The starting design is a nanobody that lies across helices, strands and loops of an acyl-CoA thioesterase from Gemmatimonadales, using all three of its binding loops (CDRs) and part of its framework.

Target sequence: MSSDLGRSRDNAFRIHLTVAASDLDEMRHVNNVVYVQWVLQAAVAHWETVAPAATRAELAWAARRHEIDYLLPAFLGDEIMVVTWIGGAEGLTFERFAEVRFADGRVAAKSRTLWVPIDPRTGRPKRVSAEVRGLFSV

Starting nanobody: EVQLQESGGGLVQAGGSLRLSCAASGSIFGIILTGWYRQAPGKQREVVAVILSDGDTHYVDSVKGRFTISRDNAKNTVYLQMNSLKPEDTAVYYCNVLKFGGSKSQEWGKGTLVTVSS

A model of the two together, with the target as the first chain:
Amino acid sequence: MSSDLGRSRDNAFRIHLTVAASDLDEMRHVNNVVYVQWVLQAAVAHWETVAPAATRAELAWAARRHEIDYLLPAFLGDEIMVVTWIGGAEGLTFERFAEVRFADGRVAAKSRTLWVPIDPRTGRPKRVSAEVRGLFSV
Amino acid sequence: EVQLQESGGGLVQAGGSLRLSCAASGSIFGIILTGWYRQAPGKQREVVAVILSDGDTHYVDSVKGRFTISRDNAKNTVYLQMNSLKPEDTAVYYCNVLKFGGSKSQEWGKGTLVTVSS
């Protein structure tokens, strides 16, 4: 079984959505807050897809830093693919990239987020197992 | 599981201010995004403002300069300070969290009504 999903830009994890009226601002463009929401939702979905239930019960994540560039507007009815992959790890920090893409491949937004694994019962940072690091090729 | 309780809504004259609170309890660690949403009668629920776990904040254009989202970690509470209120701000305001970890990734509060009279 391949476990390469989401480990590189070439094999990114992806979610699909269609821009709804509730996503728009007064200028009828997708609100920038919505891009942030989509990017974070993709990260959560990736984890929920690849991590075993026991691992998900014992591990949570906190964002140390979130960076996003807004490149192109999106409009009602646009088909959006949010792609995300793991860049690397250093110490307790895991680097995640994402792109918000149109169906034709143009990139509407790019993001970089630094994630820290935490104990969900205490909120304290914790080291992750080799198994977890293997899920992200780090 | 996270439980969310909104408070602070009410009736206020245009130009006035209100401060909404969203108190979180239960399994609160791993919350990566807390947001305020609103739903006016006959309209779809829309995002107003969000705060990320790193403290970064984002607002929709219609509330920039008037609303401020903030967090008190000691109380596990997120606030929405609403100034220069307009009748168009009348809505039920809801708190929502996105959680990265555990078994359930989103939770909603029950909402608090804000009415702005002209």

Residues are numbered sequentially along each chain, without an antibody numbering scheme. CDR1 reaches the target's Pro120–Gly123 loop, CDR2 meets the strand from Ala63 to His66, and CDR3 rests against the helix bearing Leu40 and Val44 and the strand bearing Trp61. The framework adds hydrogen bonds to the target's Gln37 and Ser22.

All structures here are modeled, and their implications for binding are estimates that no experiment has tested. Each trial is compared with the working design, the best so far, and its mutations are kept only if they improve on it.

## Trial 1: Positions 29 and 98

What does Phe29→Tyr + Leu98→Ile do? The pair is predicted to bind more weakly. In CDR1, tyrosine keeps phenylalanine's contacts with the target's Pro120 loop. In CDR3, however, leucine rests against target Leu40, Gln41 and Val44, while isoleucine only grazes Val44. That loss is the likelier cause, even though binder Ile32 gains contact with Leu40.

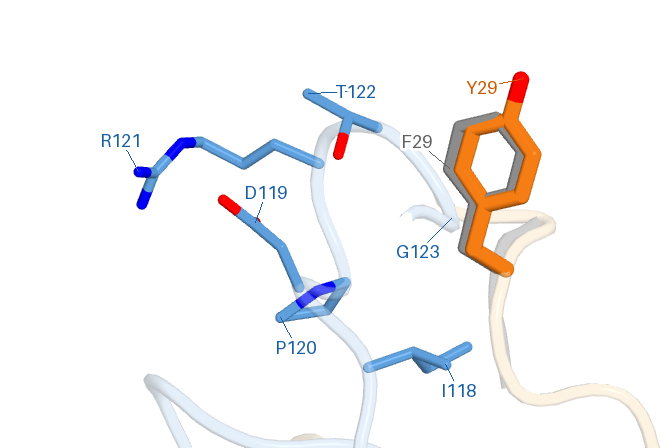
Phe29→Tyr beside the target's Ile118–Gly123, with the old side chain gray, the new one orange and target residues blue. Throughout, dashed lines are the polar contacts of just the one model drawn; the text follows the consensus of the predictions, so the two can differ.

## Trial 2: Positions 100 and 102

How does CDR3 take Phe100→Tyr + Gly102→Tyr? The change is predicted to be severely damaging. Phe100 normally nestles among target Ala43, Val44, Trp47, Trp61 and Trp115, and Gly102 makes a backbone hydrogen bond with target Arg56. The variant cannot be placed reliably. A buried hydroxyl or a ring in glycine's place could each be responsible.

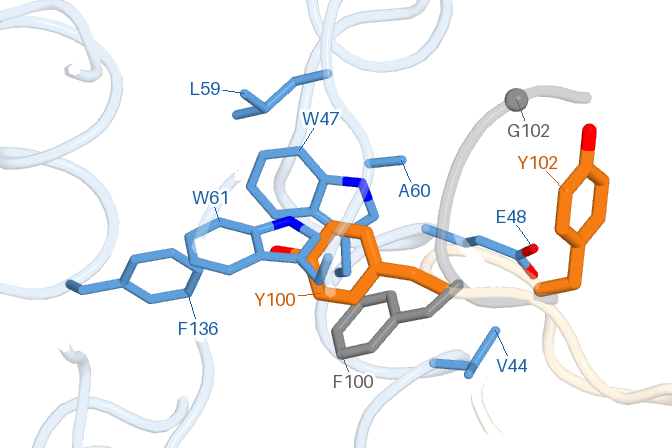
Phe100→Tyr + Gly102→Tyr laid onto the earlier pose, near target Val44, Trp47 and Trp61.

## Trial 3: Position 59

Does Tyr59→Leu in CDR2 make a difference? It is predicted to bind more tightly, and Leu59 enters the working design. Tyrosine skims target Asn31 and Val33, and leucine skims only Val33, so the local contacts explain little. Binder Ile32 now reaches target Leu40, which may reflect better seating.

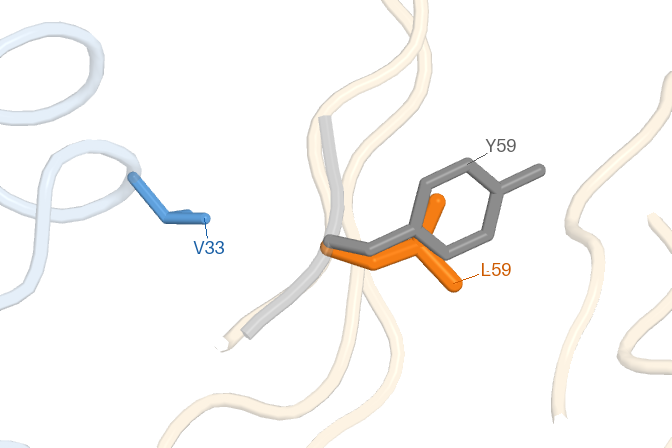
Tyr59→Leu next to target Val33.

## Trial 4: Positions 29 and 59

What follows from Phe29→Ala + Leu59→Tyr? This variant is predicted to bind more weakly. Alanine touches only Pro120 of the target loop that phenylalanine covers. The restored tyrosine finds no lasting partner, and binder Ile32 leaves target Leu40. Both mutations plausibly contribute.

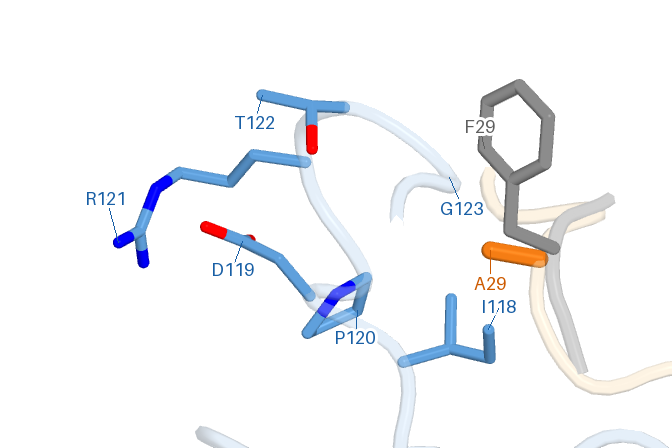
Phe29→Ala against the target's Ile118–Gly123.

## Trial 5: Positions 56 and 102

What about two glutamines, Asp56→Gln + Gly102→Gln? Together they are predicted to be highly damaging. Asp56 in CDR2 merely brushes target His66, whereas Gly102 bonds to the backbone of target Arg56. No dependable pose emerges for the variant. Losing glycine's flexibility is a reasonable suspect, but this pair cannot establish that.

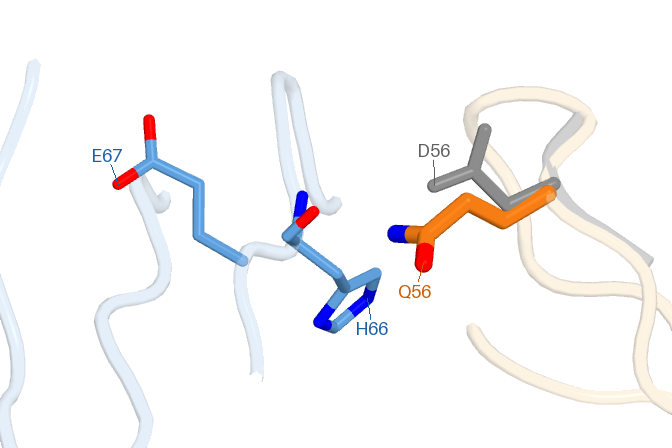
Asp56→Gln laid onto the earlier pose, beside target His66 and Glu67.

## Trial 6: Position 29

Where does Phe29→Thr leave the design? It is predicted to be tolerated, with binding about unchanged, so Phe29 stays. Threonine gives up target Arg121, Thr122 and Gly123, but touches Ile118 and Pro120 and hydrogen-bonds to the Pro120 backbone. The new interactions appear to compensate for the missing ring.

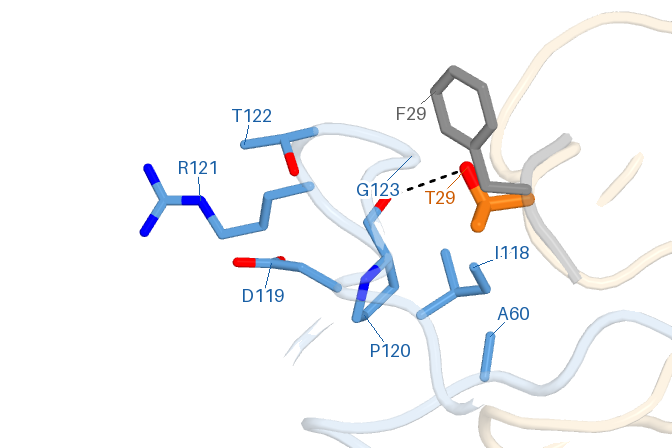
Phe29→Thr with target Ala60 and Ile118–Gly123.

## Trial 7: Positions 29 and 100

How does Phe29→Leu + Phe100→Arg fare? The nanobody is predicted to bind far more weakly. Its placement becomes uncertain, so the new contacts are unknown. Leucine may cover less of the target's Pro120 loop, but the stronger suspicion falls on arginine, which brings a charge to the hydrophobic site lined by target Trp47, Trp61 and Trp115.

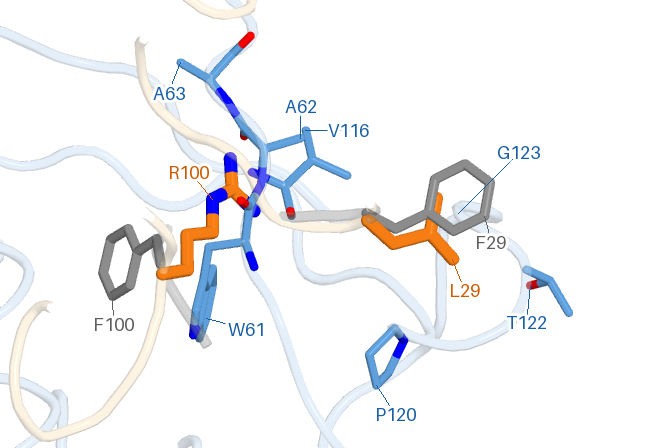
Phe29→Leu + Phe100→Arg laid onto the earlier pose, near target Trp61, Ala63 and Pro120.

## Trial 8: Position 52

What happens with Leu52→Phe in CDR2? This mutation alone is predicted to be very damaging. Leucine fits among target Val36, Leu40 and His66, while phenylalanine yields no trustworthy arrangement. Both are hydrophobic, so the ring's size or rigidity is probably the obstacle.

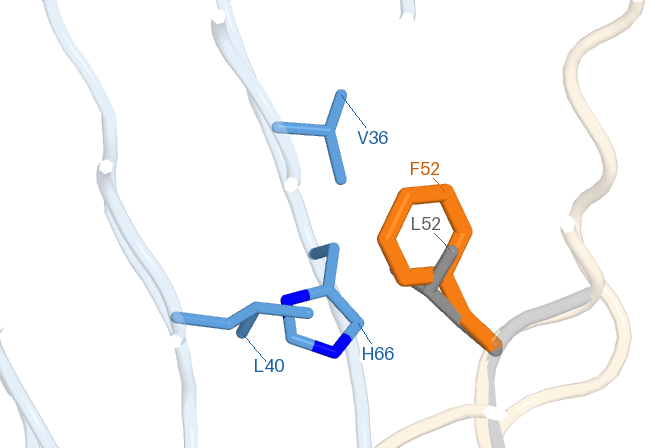
Leu52→Phe laid onto the earlier pose, among target Val36, Leu40 and His66.

## Trial 9: Position 32

How much does an isomer swap in CDR1, Ile32→Leu, matter? The variant is predicted to bind much more weakly. Either side chain touches target Leu40 and Trp115, and the losses appear in CDR2: binder Leu52 leaves Leu40, and binder Asp54 loses both target Arg65 and its hydrogen bond to the His66 backbone. Isoleucine's shape may help position the neighboring loop.

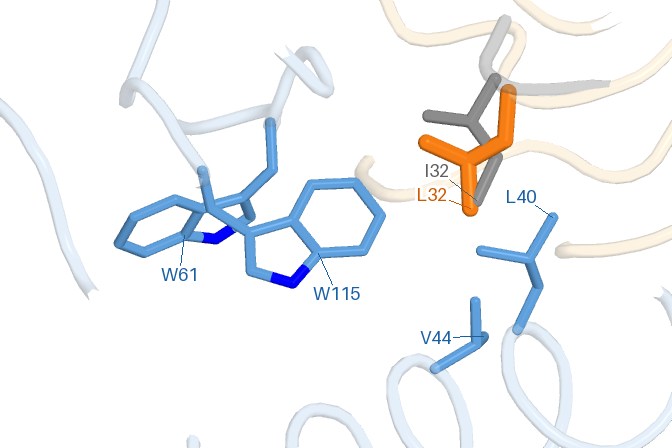
Ile32→Leu among target Leu40, Val44, Trp61 and Trp115.

## Trial 10: Position 98

And a shorter side chain, Leu98→Val? It is predicted to be damaging. Valine keeps none of leucine's contacts with target Leu40, Gln41 and Val44, and binder Leu52 also loses Leu40. Like isoleucine in the first trial, valine branches close to the backbone, which seems to put its bulk too far from the helix.

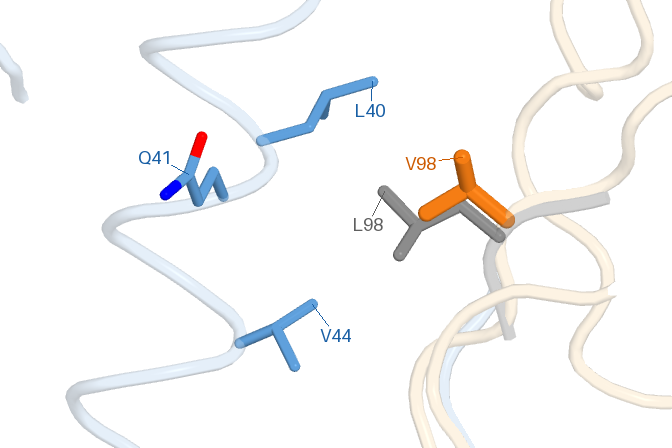
Leu98→Val facing target Leu40, Gln41 and Val44.

## Trial 11: Position 105

What does Ser105→Arg bring to CDR3? The design is predicted to bind far more weakly. Serine lies at the fringe of target Val44 and Glu48, so one might imagine arginine forming a salt bridge. Instead, the complex has no convincing pose. Crowding is possible, but serine's faint contacts do not explain the result.

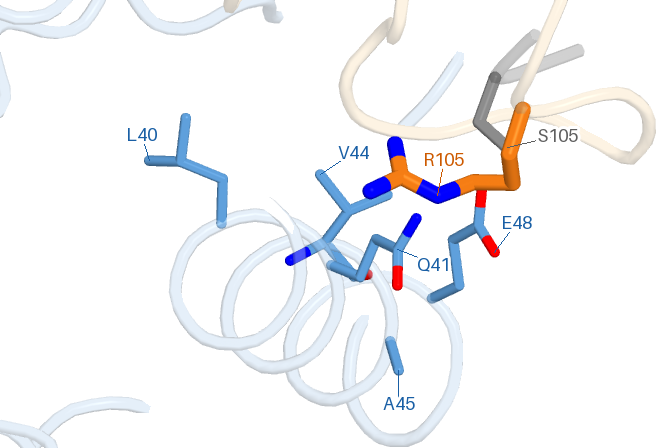
Ser105→Arg laid onto the earlier pose, near target Gln41, Val44 and Glu48.

## Trial 12: Positions 29 and 54

What comes of Phe29→Ala + Asp54→Gly? The combination is predicted to be damaging. Alanine again retains only target Pro120. Asp54 lies against target Arg65 and hydrogen-bonds to the His66 backbone, whereas glycine just grazes Ala63. Two patches lose contact at once, and their shares of the cost cannot be separated.

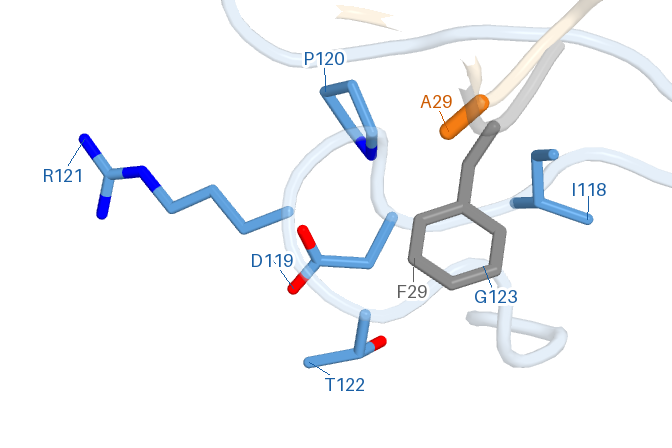
Phe29→Ala alongside the target's Ile118–Gly123.

## Trial 13: Positions 50 and 52

How does CDR2 respond to Val50→Trp + Leu52→Ile? The pair is predicted to be advantageous and joins the working design. Valine touches only target Val33, while tryptophan also covers Val34 and Gln37 and hydrogen-bonds to the latter. Ile52 keeps target Val36 but trades Leu40 and His66 for Val33.

The nanobody shifts. Its Asp56 meets target Val33, and its His58 engages Ser22 and Asn31, while framework Tyr37 and Gln44 lose their hydrogen bonds and Val47 leaves Val33. The gains apparently outweigh the losses, though neither mutation can take sole credit.

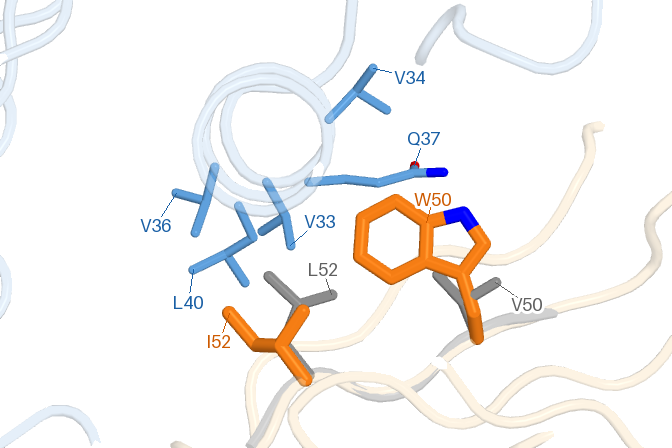
Val50→Trp + Leu52→Ile with the old binder laid onto the new pose, near target Val33, Val36 and Gln37.

## Trial 14: Position 102

What is the effect of Gly102→Glu? It is predicted to be severely damaging. In the working design, glycine forms backbone hydrogen bonds with the target's Arg56 and Leu59. Glutamate loses them and only brushes target Glu48, a like charge. The pose shifts again, restoring bonds from CDR2 to the target strand but dropping the contacts of binder Asp56 and His58. Along with the tyrosine and glutamine variants, this suggests that the backbone pairing leaves little room for a side chain.

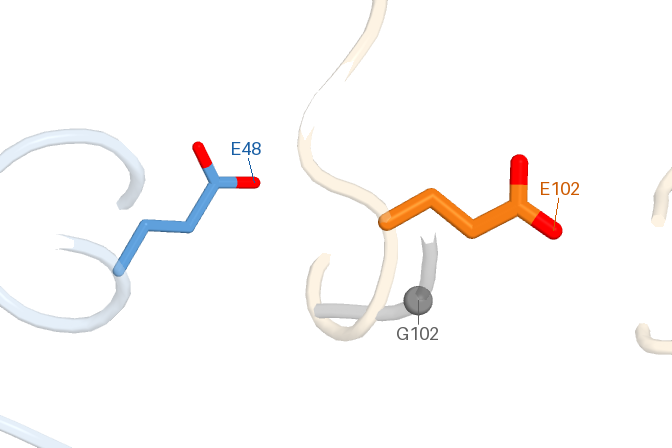
Gly102→Glu with the old binder laid onto the new pose, beside target Glu48.

## Trial 15: Position 54

Does removing a charge with Asp54→Asn change anything? The variant is predicted to bind about as tightly as before, and Asp54 remains. In the pose adopted with Trp50, neither residue holds a contact with the target, which probably explains the indifference.

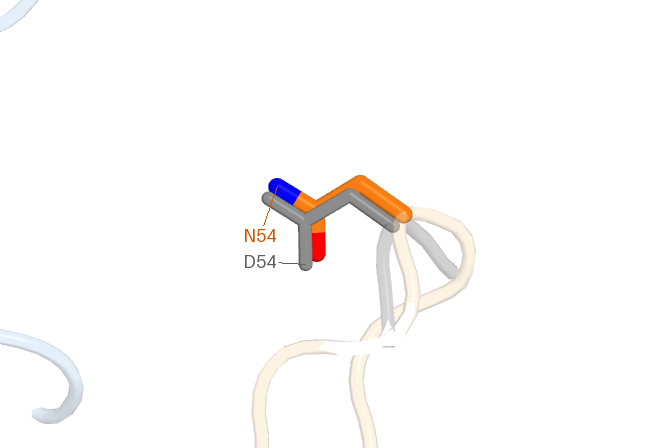
Asp54→Asn, with no target residue near enough to be drawn.

## Trial 16: Positions 50 and 53

What should we expect from Trp50→Val + Ser53→Asp? The result is predicted to bind more tightly and becomes the working design. Valine retreats to target Val33 alone, but where Ser53 had no stable partner, aspartate lies against target Ala62 and Ala63 and hydrogen-bonds to the Ala63 backbone.

As the pose shifts, framework Tyr37 and Gln44 regain their hydrogen bonds, while binder Ile32, Asp56 and His58 give up some contact. Engaging the strand and the framework together may be the benefit, but the two mutations are not tested apart.

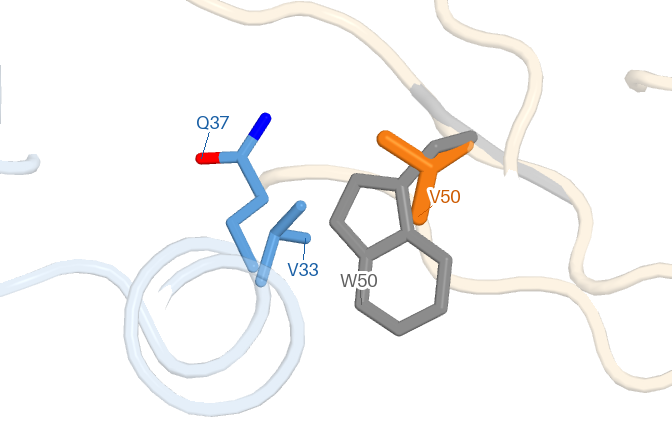
Trp50→Val with the old binder laid onto the new pose, beside target Val33 and Gln37.

## Trial 17: Positions 33 and 59

How do two aromatic rings, Leu33→Tyr + Leu59→Phe, work out? They are predicted to be strongly damaging. In CDR1, tyrosine keeps leucine's contacts with target Gln37 and Leu40 and even adds a hydrogen bond to Gln37. Binder position 59 still only skims target Val33. The contacts do not account for the decline.

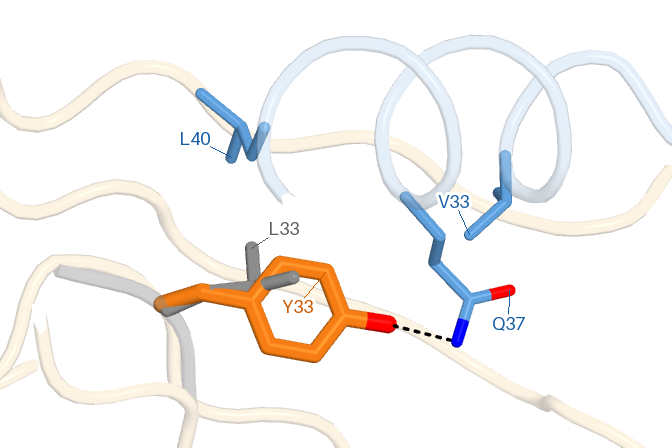
Leu33→Tyr near target Val33, Gln37 and Leu40.

## Trial 18: Positions 53 and 98

What does Asp53→Thr + Leu98→Tyr produce? This design is predicted to bind much more weakly. Threonine keeps the bond to target Ala63 but loses the snug fit against Ala62 and Ala63, while tyrosine meets the same helix residues as leucine. Binder Ile32 and Asp54 gain contacts, yet Leu33 loses target Gln37, Ile52 loses Leu40, and Gly102 loses its bond to Arg56. The larger ring may push its neighbors out of place, though threonine could share the blame.

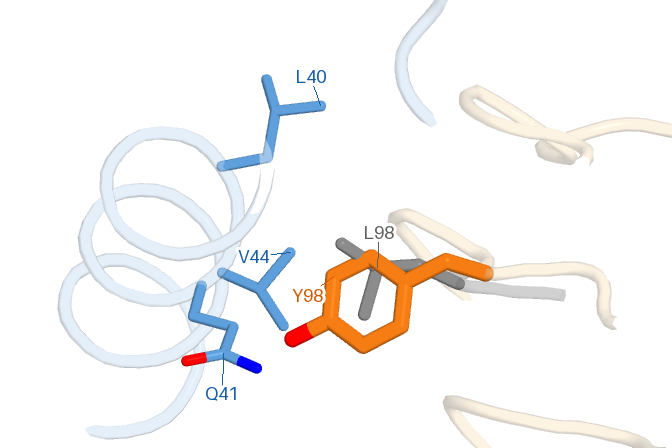
Leu98→Tyr against target Leu40, Gln41 and Val44.

## What the target asks of a binder

The best design is the one from trial 16. It differs from the start by Leu52→Ile + Ser53→Asp + Tyr59→Leu and is predicted to bind far more tightly, with a confidently modeled interface.

Final nanobody: EVQLQESGGGLVQAGGSLRLSCAASGSIFGIILTGWYRQAPGKQREVVAVIIDDGDTHLVDSVKGRFTISRDNAKNTVYLQMNSLKPEDTAVYYCNVLKFGGSKSQEWGKGTLVTVSS

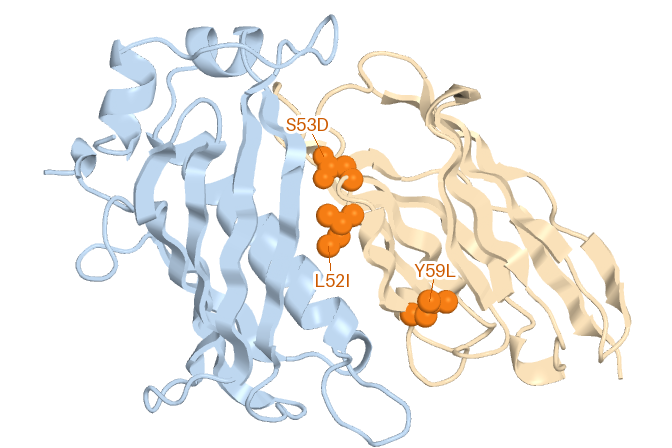
The final complex, with the target pale blue, the binder pale orange and the side chains that differ from the start as orange spheres.

The predictions favor a closely fitted hydrophobic center. Binder Phe100 sits among the target's tryptophans, Leu98 and Leu33 lie along the helix around Leu40, Ile32 meets Trp115, and Ile52 fits between Val36, Leu40 and His66. Shape appears to matter as much as hydrophobicity, since leucine at 32, phenylalanine at 52 and valine at 98 are each disfavored alone.

Around that center, they favor hydrogen bonds to the target's backbone, from binder Asp53 to Ala63, Asp54 to His66, Gly102 to Arg56 and Gln44 to Ser22. Framework Tyr37 adds a bond to target Gln37. Binder position 29 can serve the Pro120 loop with either phenylalanine's broad ring or threonine's hydrogen bond, leucine is preferred to tyrosine at 59, and valine suffices at 50 alongside Ile52 and Asp53.

The predictions argue against replacing Gly102 or putting arginine at 105. Less directly, because the evidence comes from paired mutations, they also discourage polar or charged groups at 100, alanine at 29 and new aromatic rings at 33, 59 and 98.